The surface this nanobody covers on 5-formyltetrahydrofolate cyclo-ligase from Sphingomonas is made mostly of loops, with a few residues from helices and strands, and it mixes charged and nonpolar side chains.

Target: MAVPSPPAPDKSALRAAARAARAALGESRPVIAPRPELLSLLAPGLTIATYAPMGGEADPAPLASAAVAAGCALALPHVIDRPTPIRFLRWREDDALVAGPFGLQQPVDHMEEVAPDLILTPLVAFDRTLARLGQGAGHYDRAFARYPAAHRIGVAFCVQEVDRLPTDPWDMPLHAIITEREWITA

Starting nanobody: DVQLVESGGGLVQPGGSLRLSCAYSGSSSSDYQTDWYRQAPGKERELVAGIGRSRILGADSTNYADSVKGRFTISRDSAKNTVYLQMNSLKPEDTAVYYCNAFRIVRGRALYYWGQGTQVTVSS

The two are predicted to dock like this:
């Protein structure tokens, strides 16, 4: 008989606390600079999925620029609706974006579909086991399932760390998390 | 052109095991994301498990639907050019036609290839 887990912290409460910690940074948000560990994963010909940050999400632009400088191509997620599988569409840094579902900014729908080698992943909270808590829409969970060969890198401020997230042992954790202070791996 | 042939389905009692095979011809399985889907009568086709080659890690990476985690294992045998789905602890709700799918993006086009399917029936 399995010992019952302690009651998991309410995911809604964890999101609220992490968003408040992030909001407390205000105008003093640190830059998340490319670290040598990320740079070591980049090579010409790879496709790096980045994202257009929303709300208080950490801005991946310096990481995306480093990827382009290393000879990588960029992609952004493209969402049509809930039942339609997420795609990654080719995107260059100055390409125009259009409004998509859930307030997302995304590439126009006829841009080249690509398979990412590495996915820069926004998150609300994370822990040292590389679990992440997203906005709750499940988009990146579906992306990880669709592209299981892609390297999964969380992008966050250090204040978004929590002691422990509720997870299932079968979840696909991140491979690493980059913050303004460190590169976190298992 | 890529062709996929599924095999290994059959009738099995609850709690039993089966191993499905998805044999590639016309191309290397290492060039594709290989997914197993299943479709029960009257239901939508659903993803069961997937395996793909990570170009960064130089190794296969796998994923599973929540309903099969811990019971099913996907693997690749590159020498036989075959992807396997080991299904243990089978339940009646695993009864379905199982399909393998090969997926690759080439020059911005998504290429999909499907096998013919193999029936798995879990029944007393």
């Amino acid at each position: 008989m399995a010992v019952p887990s302690p009651p998991a912290p309410d995911k809604s409460a964890l999101r609220a606390a992490a968003r408040a910690a992030r909001a407390a940074l205000g105008e003093s948000r640190p830059v998340i600079a490319p670290r040598p560990e990320l740079l070591s994963l980049l090579a010409p010909g790879l496709t790096i999925a980045t994202y257009a940050p929303m709300g208080g999400e950490a801005d991946p632009a310096p990481l995306a620029s480093a990827a382009v400088a290393a000879g990588c191509a960029l992609a952004l997620p493209h969402v049509i609706d809930r039942p339609t599988p997420i795609r990654f569409l080719r995107w260059r840094e100055d390409d125009a974006l259009v409004a998509g579902p859930f307030g997302l900014q995304q590439p126009v729908d006829h841009m080249e579909e690509v398979a990412p080698d590495l996915i820069l992943t926004p998150l609300v909270a994370f822990d040292r086991t590389l679990a992440r808590l997203g906005q709750g829409a499940g988009h990146y969970d579906r992306a990880f399932a669709r592209y299981p060969a892609a390297h999964r890198i969380g992008v966050a401020f250090c204040v978004q760390e929590v002691d422990r997230l509720p997870t299932d042992p079968w979840d696909m954790p991140l491979h690493a998390i980059i913050t303004e202070r460190e590169w976190i791996t298992a | 052109d890529v062709q996929l042939v599924e095999s290994g389905g059959g009738l099995v009692q609850p709690g039993g095991s089966l191993r499905l095979s998805c044999a590639y011809s016309g191309s290397s399985s290492s060039d594709y994301q290989t997914d197993w889907y299943r479709q029960a009568p009257g239901k939508e086709r659903e993803l069961v498990a997937g395996i793909g080659r990570s170009r960064i890690l130089g190794a296969d990476s796998t994923n599973y639907a929540d309903s099969v985690k811990g019971r099913f294992t996907i693997s690749r045998d590159s020498a036989k050019n075959t992807v396997y789905l080991q299904m243990n602890s089978l339940k009646p709700e695993d009864t379905a036609v199982y399909y393998c799918n090969a997926f690759r993006i080439v020059r911005g086009r998504a290429l999909y290839y499907w096998g013919q399917g193999t029936q798995v029936t879990v029944s007393s």

All structures here are computed, so every effect on binding is a prediction. Numbering runs sequentially along each chain rather than by an antibody scheme.

We begin with glutamine 33 to threonine, in the binder's CDR1. The starting nanobody has no reliable placement, so Gln33 has no contacts to describe. The variant's predicted binding is stronger than that of the start, and it becomes the current lead. Thr33 rests against target Pro148, and its compact side chain may help this version of the binder settle.

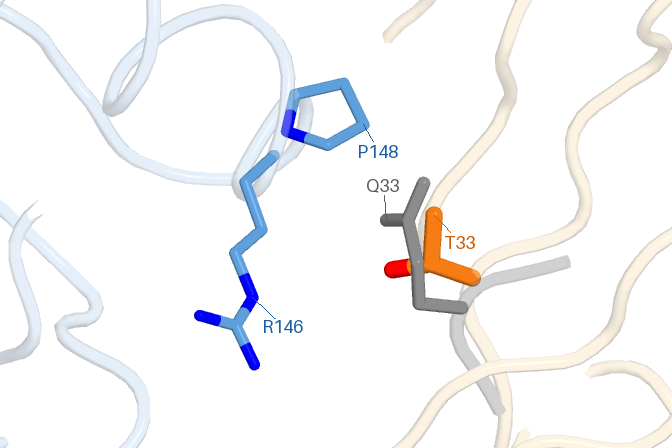
Glutamine 33 to threonine, with the old side chain gray, the new one orange, and target Arg146 and Pro148 blue. These views use one predicted model apiece and draw its polar contacts as dashes; the text goes by what most predictions agree on, which may be fewer bonds.

In CDR3, tyrosine 112 to aspartate replaces a residue that hydrogen-bonds to target Arg146. With this mutation the binder is expected to bind more strongly, so it is kept. Asp112 makes no lasting contact in this model, while binder Asp66 gains a backbone hydrogen bond with target Pro169. A negative charge near the arginine may help even without a fixed pairing.

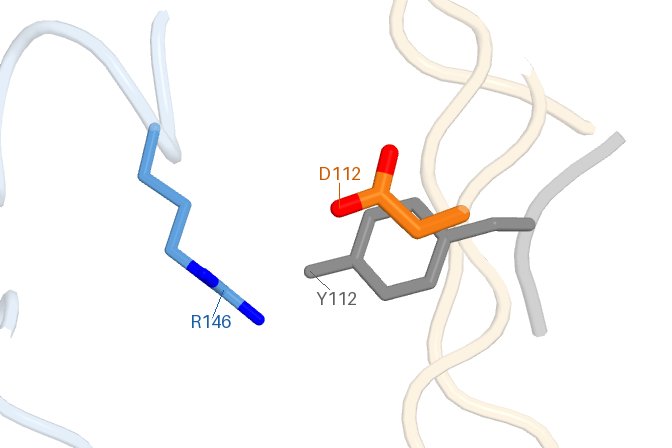
Tyrosine 112 to aspartate, with target Arg146.

The next design pairs threonine 33 to glutamine with isoleucine 105 to valine. Thr33 touches target Pro148, and Ile105, in CDR3, lies against target Glu113, Val114, Ala115 and Tyr147. Predicted binding gets better, and both mutations carry forward. Each position keeps its partners, but the framework adjusts: binder Ser61 now meets target Ala149, while contacts with target Phe144 and Ala145 and a hydrogen bond to Pro148 disappear. The binder may sit more comfortably, though this comparison cannot credit either mutation alone.

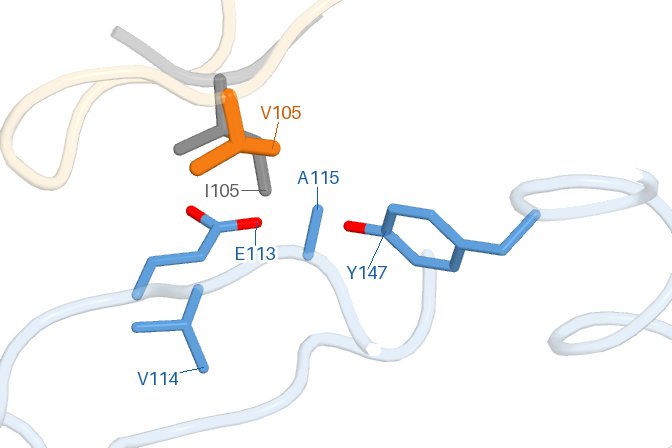
Isoleucine 105 to valine, with target Glu113, Val114, Ala115 and Tyr147.

Now combine glutamine 33 to threonine, arginine 53 to tyrosine in CDR2, and alanine 110 to glycine in CDR3. Gln33 rests on target Pro148, while Arg53 and Ala110 graze target Ala149 and Glu113, respectively. These mutations render the binder less potent in the model, and the lead stands. The pose shifts: binder Gly108 and Gly110 form backbone hydrogen bonds to target Glu113, but binder Val105 loses target Tyr147 and binder Asp66 loses target Pro169. The losses may outweigh the gains.

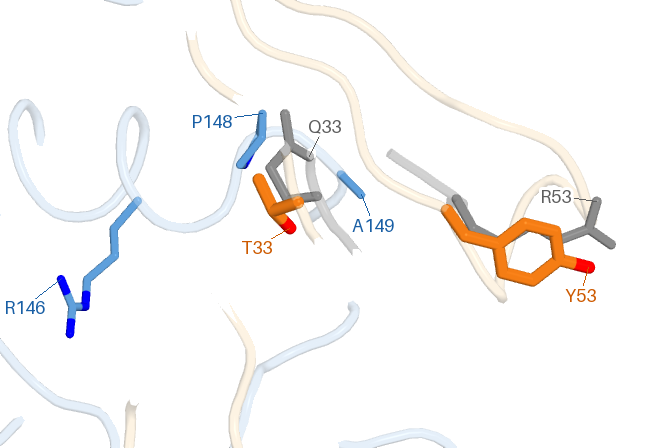
Glutamine 33 to threonine and arginine 53 to tyrosine, with target Arg146, Pro148 and Ala149.

Consider arginine 53 to lysine, arginine 55 to tyrosine and glycine 108 to leucine. Arg53 skims target Ala149, and Gly108 skims target Glu112 and Glu113. Arg55, in CDR2, forms a salt bridge with target Asp117, lies against Leu46 and hydrogen-bonds to the Gly45 backbone. This variant's computed binding is far weaker than the current lead's, with no dependable pose. Losing the salt bridge is a plausible cause, although the three mutations cannot be separated.

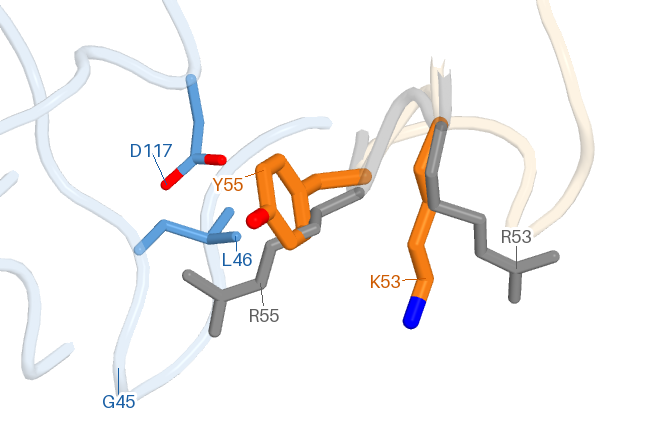
Arginine 55 to tyrosine and arginine 53 to lysine, laid onto the earlier pose, with target Gly45, Leu46 and Asp117.

Glutamine 33 to threonine now comes alone, again at the contact with target Pro148. So edited, the lead is predicted to bind far less strongly. Thr33 still touches the proline, and binder Ser61 trades its contact with target Ala149 for a hydrogen bond to the Pro148 backbone. These small changes hardly explain the drop, but notice that a mutation that helps one sequence can hurt a close relative.

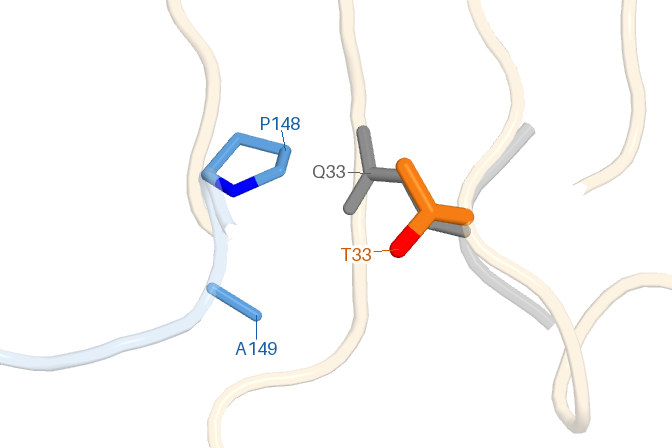
Glutamine 33 to threonine, with target Pro148 and Ala149.

Serine 54 to threonine alters a CDR2 residue in light contact with target Ala149. Here predicted binding gets much worse, and the binder cannot be placed reliably. The added methyl group may crowd the interface or disturb the loop that presents binder Arg55.

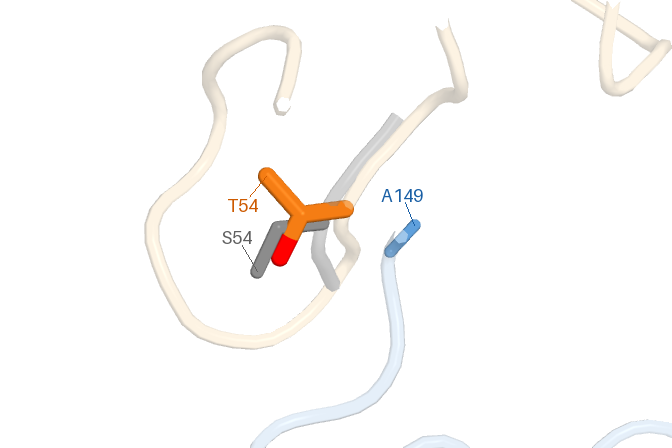
Serine 54 to threonine, with target Ala149.

Take serine 54 to arginine, valine 105 to proline and glycine 108 to serine. Ser54 and Gly108 only brush the target, whereas Val105 nestles against its Glu113 to Ala115 stretch and Tyr147. The combination renders the modelled binder far less potent, leaving no trustworthy pose. Proline could distort CDR3 and arginine could crowd CDR2, but neither effect is isolated.

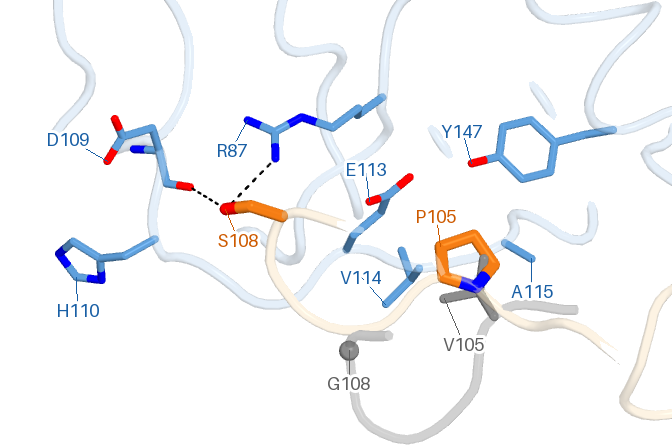
Valine 105 to proline and glycine 108 to serine, with target residues including Glu113, Val114, Ala115 and Tyr147.

Glycine 108 to histidine adds a side chain where CDR3 just reaches target Glu112 and Glu113. The variant's predicted binding is weaker than the current lead's. His108 does lean on Glu112, so added contact need not mean improvement. Perhaps the loop needs glycine's backbone freedom more.

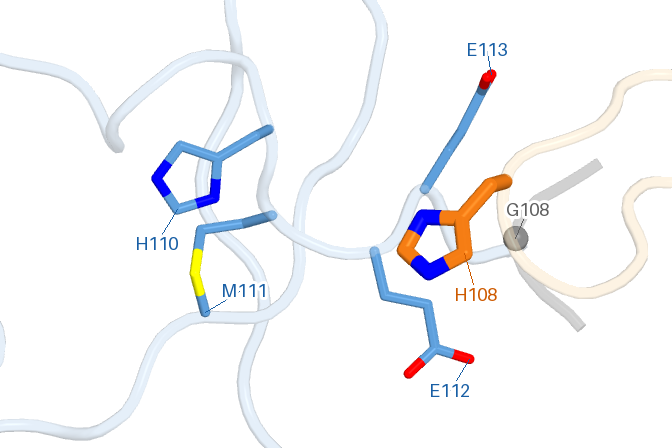
Glycine 108 to histidine, with target His110, Met111, Glu112 and Glu113.

Next comes arginine 55 to tyrosine with phenylalanine 103 to glycine. Arg55 pairs with target Asp117, and Phe103, in CDR3, lies against target Arg146 and Tyr147. With these mutations the binder is expected to bind much less strongly, and no convincing pose emerges. Removing both a charge and an aromatic ring probably weakens two anchors at once.

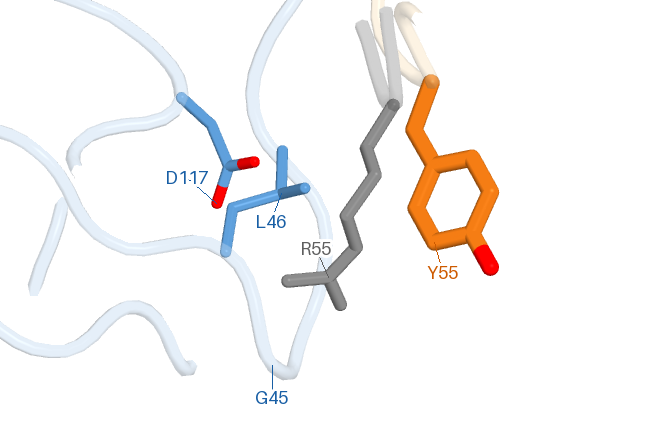
Arginine 55 to tyrosine, laid onto the earlier pose, with target Gly45, Leu46 and Asp117.

Glycine 52 to phenylalanine changes another CDR2 residue that grazes target Ala149. Computed binding gets far worse, and the binder's position becomes uncertain. There is probably too little room for a ring here.

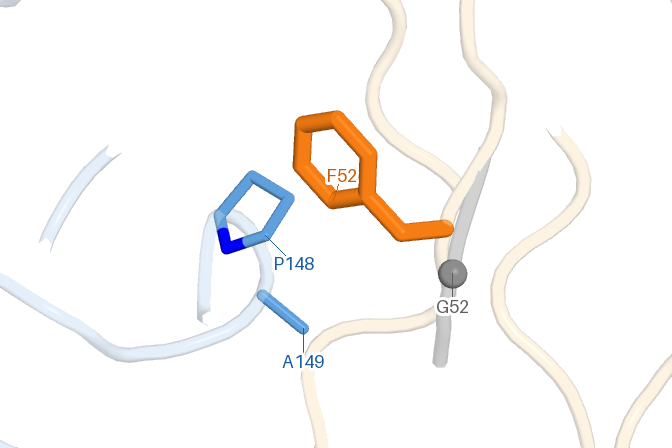
Glycine 52 to phenylalanine, with target Pro148 and Ala149.

Another design joins arginine 53 to tyrosine, valine 106 to alanine and alanine 110 to glycine. Arg53 and Ala110 lightly touch target Ala149 and Glu113, and Val106, in CDR3, has no stable partner. Together they render the binder more potent in the prediction, making this the current lead. Tyr53 still only grazes Ala149 and Ala106 stays free, but the backbones of Gly108 and Gly110 hydrogen-bond to target Glu113. These bonds also appear in the earlier design with Gly110, suggesting that glycine lets the loop approach; there, Thr33 may mask the benefit.

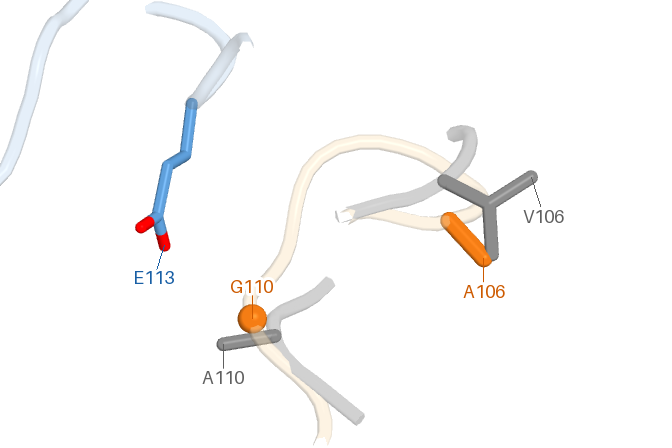
Alanine 110 to glycine and valine 106 to alanine, with target Glu113.

Glutamine 33 to lysine revisits the residue on target Pro148. This variant's predicted binding is far weaker than the current lead's. Lys33 keeps that contact and adds hydrogen bonds to the backbones of target Ala145 and Arg146, but binder Val105 loses target Tyr147. That loss, or the cost of confining a positive charge near Arg146, may outweigh the new bonds.

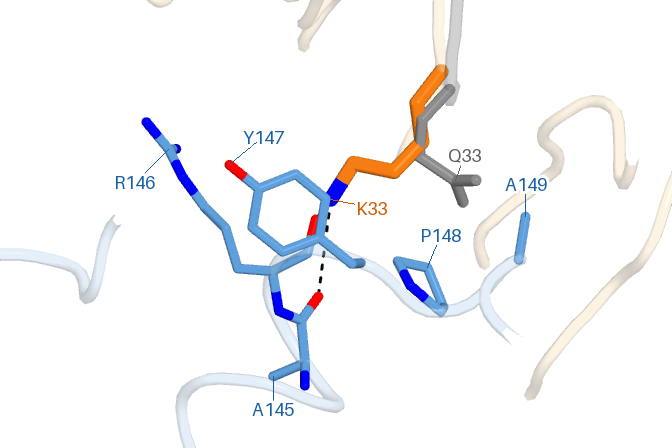
Glutamine 33 to lysine, with target Ala145 through Ala149.

Now take tyrosine 53 to tryptophan, alanine 106 to valine and glycine 110 to alanine. Tyr53 skims target Ala149, Ala106 has no regular contact, and Gly110 bonds to target Glu113. Edited this way, the binder is predicted to bind less strongly. Contacts at 53 and 106 are unchanged, but Ala110 merely brushes target Glu113 and Arg146. The missing backbone bond is a likely, though unisolated, cause.

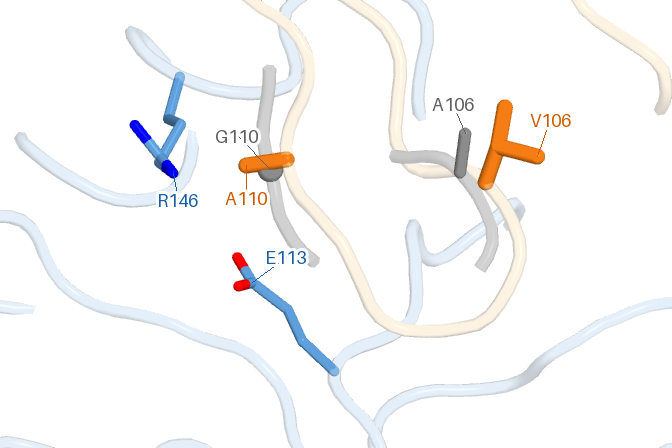
Glycine 110 to alanine and alanine 106 to valine, with target Glu113 and Arg146.

Valine 105 to lysine changes the side chain seated among target Glu113, Val114, Ala115 and Tyr147. Modelled binding gets much worse, with no credible placement. Despite the nearby glutamate, this largely nonpolar patch seems unsuited to a long, charged residue.

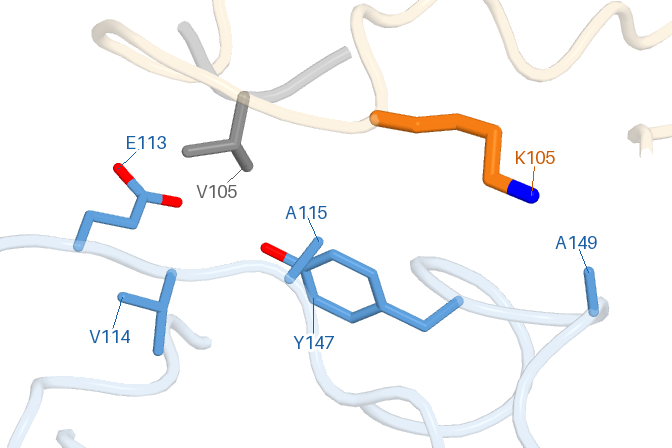
Valine 105 to lysine, laid onto the earlier pose, with target Glu113, Val114, Ala115 and Tyr147.

Tyrosine 53 to phenylalanine with valine 105 to tryptophan alters the light touch on target Ala149 and that same patch. The pair renders the binder far less potent by prediction, and its pose is unresolved. Tryptophan's bulk is the likelier culprit, since position 53 loses only a hydroxyl group.

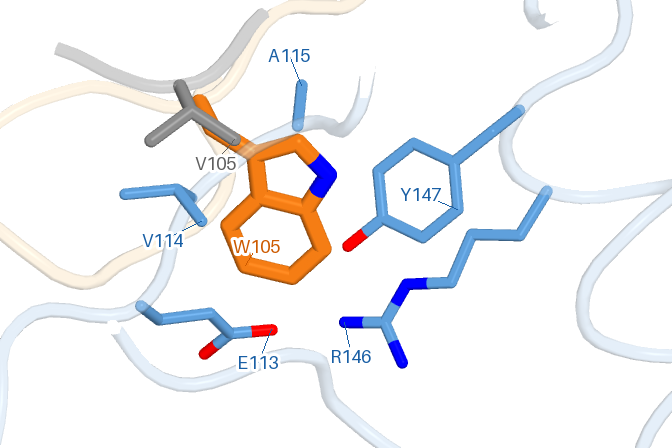
Valine 105 to tryptophan, with target Glu113, Val114, Ala115 and Tyr147.

Within CDR3, consider phenylalanine 103 to tyrosine, glycine 108 to lysine and glycine 110 to asparagine. Phe103 contacts target Arg146 and Tyr147, and both glycines bond to target Glu113. Computed binding is far weaker than the current lead's. Tyr103 retains only Arg146, Lys108 has no lasting contact, and Asn110 bonds to Arg146 instead. The loop appears to lose its backbone hold on Glu113 along with some aromatic packing.

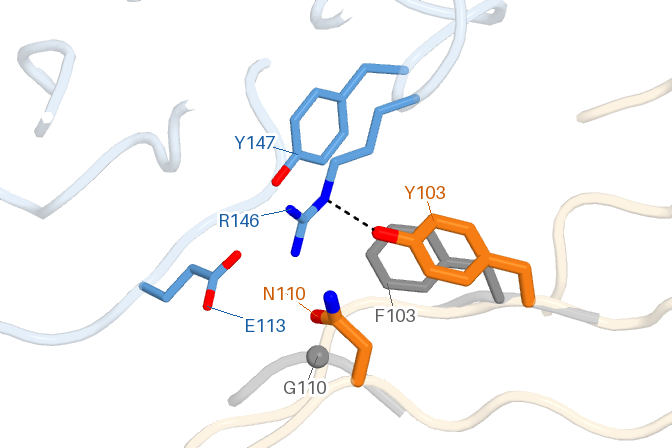
Phenylalanine 103 to tyrosine and glycine 110 to asparagine, with target Glu113, Arg146 and Tyr147.

Glutamine 33 to valine, phenylalanine 103 to tyrosine and glycine 108 to histidine replace the partners of target Pro148, of Arg146 and Tyr147, and of Glu113, respectively. The resulting binder is expected to bind much less strongly, and it has no reliable pose. No contacts are available to explain this, though His108 alone is unfavorable in the earlier lead.

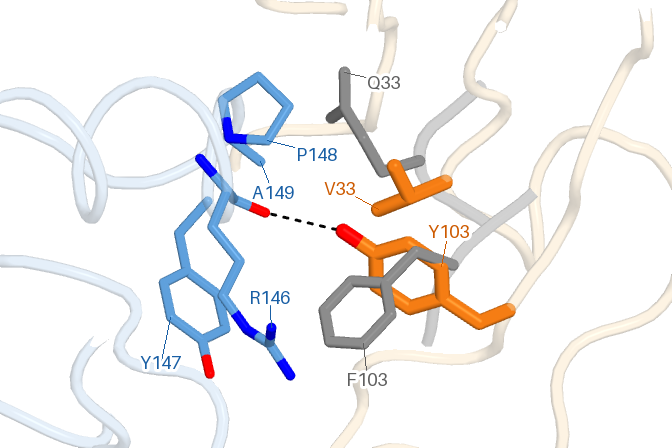
Phenylalanine 103 to tyrosine and glutamine 33 to valine, with target Arg146 through Ala149.

The best design overall carries arginine 53 to tyrosine, isoleucine 105 to valine, valine 106 to alanine, alanine 110 to glycine and tyrosine 112 to aspartate. It is predicted to bind far better than the start, through a confidently modelled interface.

Final nanobody: DVQLVESGGGLVQPGGSLRLSCAYSGSSSSDYQTDWYRQAPGKERELVAGIGYSRILGADSTNYADSVKGRFTISRDSAKNTVYLQMNSLKPEDTAVYYCNAFRVARGRGLDYWGQGTQVTVSS

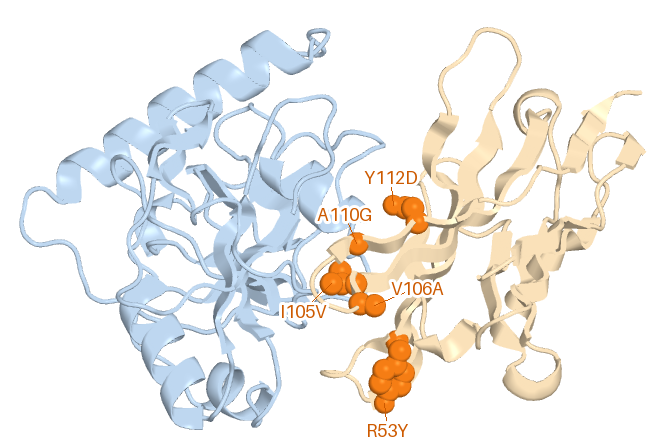
The whole final complex, with the target pale blue, the binder pale orange, and side chains that differ from the start as orange spheres.

Against this target, the predictions favor a CDR3 with phenylalanine at 103 on target Arg146 and Tyr147, and a compact, nonpolar valine at 105 beside it. They favor glycines at 108 and 110, whose backbones bond to target Glu113, and aspartate at 112, which forms a salt bridge with target Arg146 in the final model. Elsewhere, they favor glutamine at 33 over target Pro148, at least once Val105 and Asp112 are present, and arginine at 55 opposite target Asp117, though that residue is never changed alone.

Untested binder positions complete the interface. Ile56 meets target Leu41, Asp117, Leu118 and His151, while framework Ser61, Asn63 and Asp66 cover target Pro148, Ala149, Pro169 and Met172. The predictions argue against added bulk at binder positions 52 and 54, large or charged residues at 105, lysine at 33, and replacing the glycine at either 108 or 110.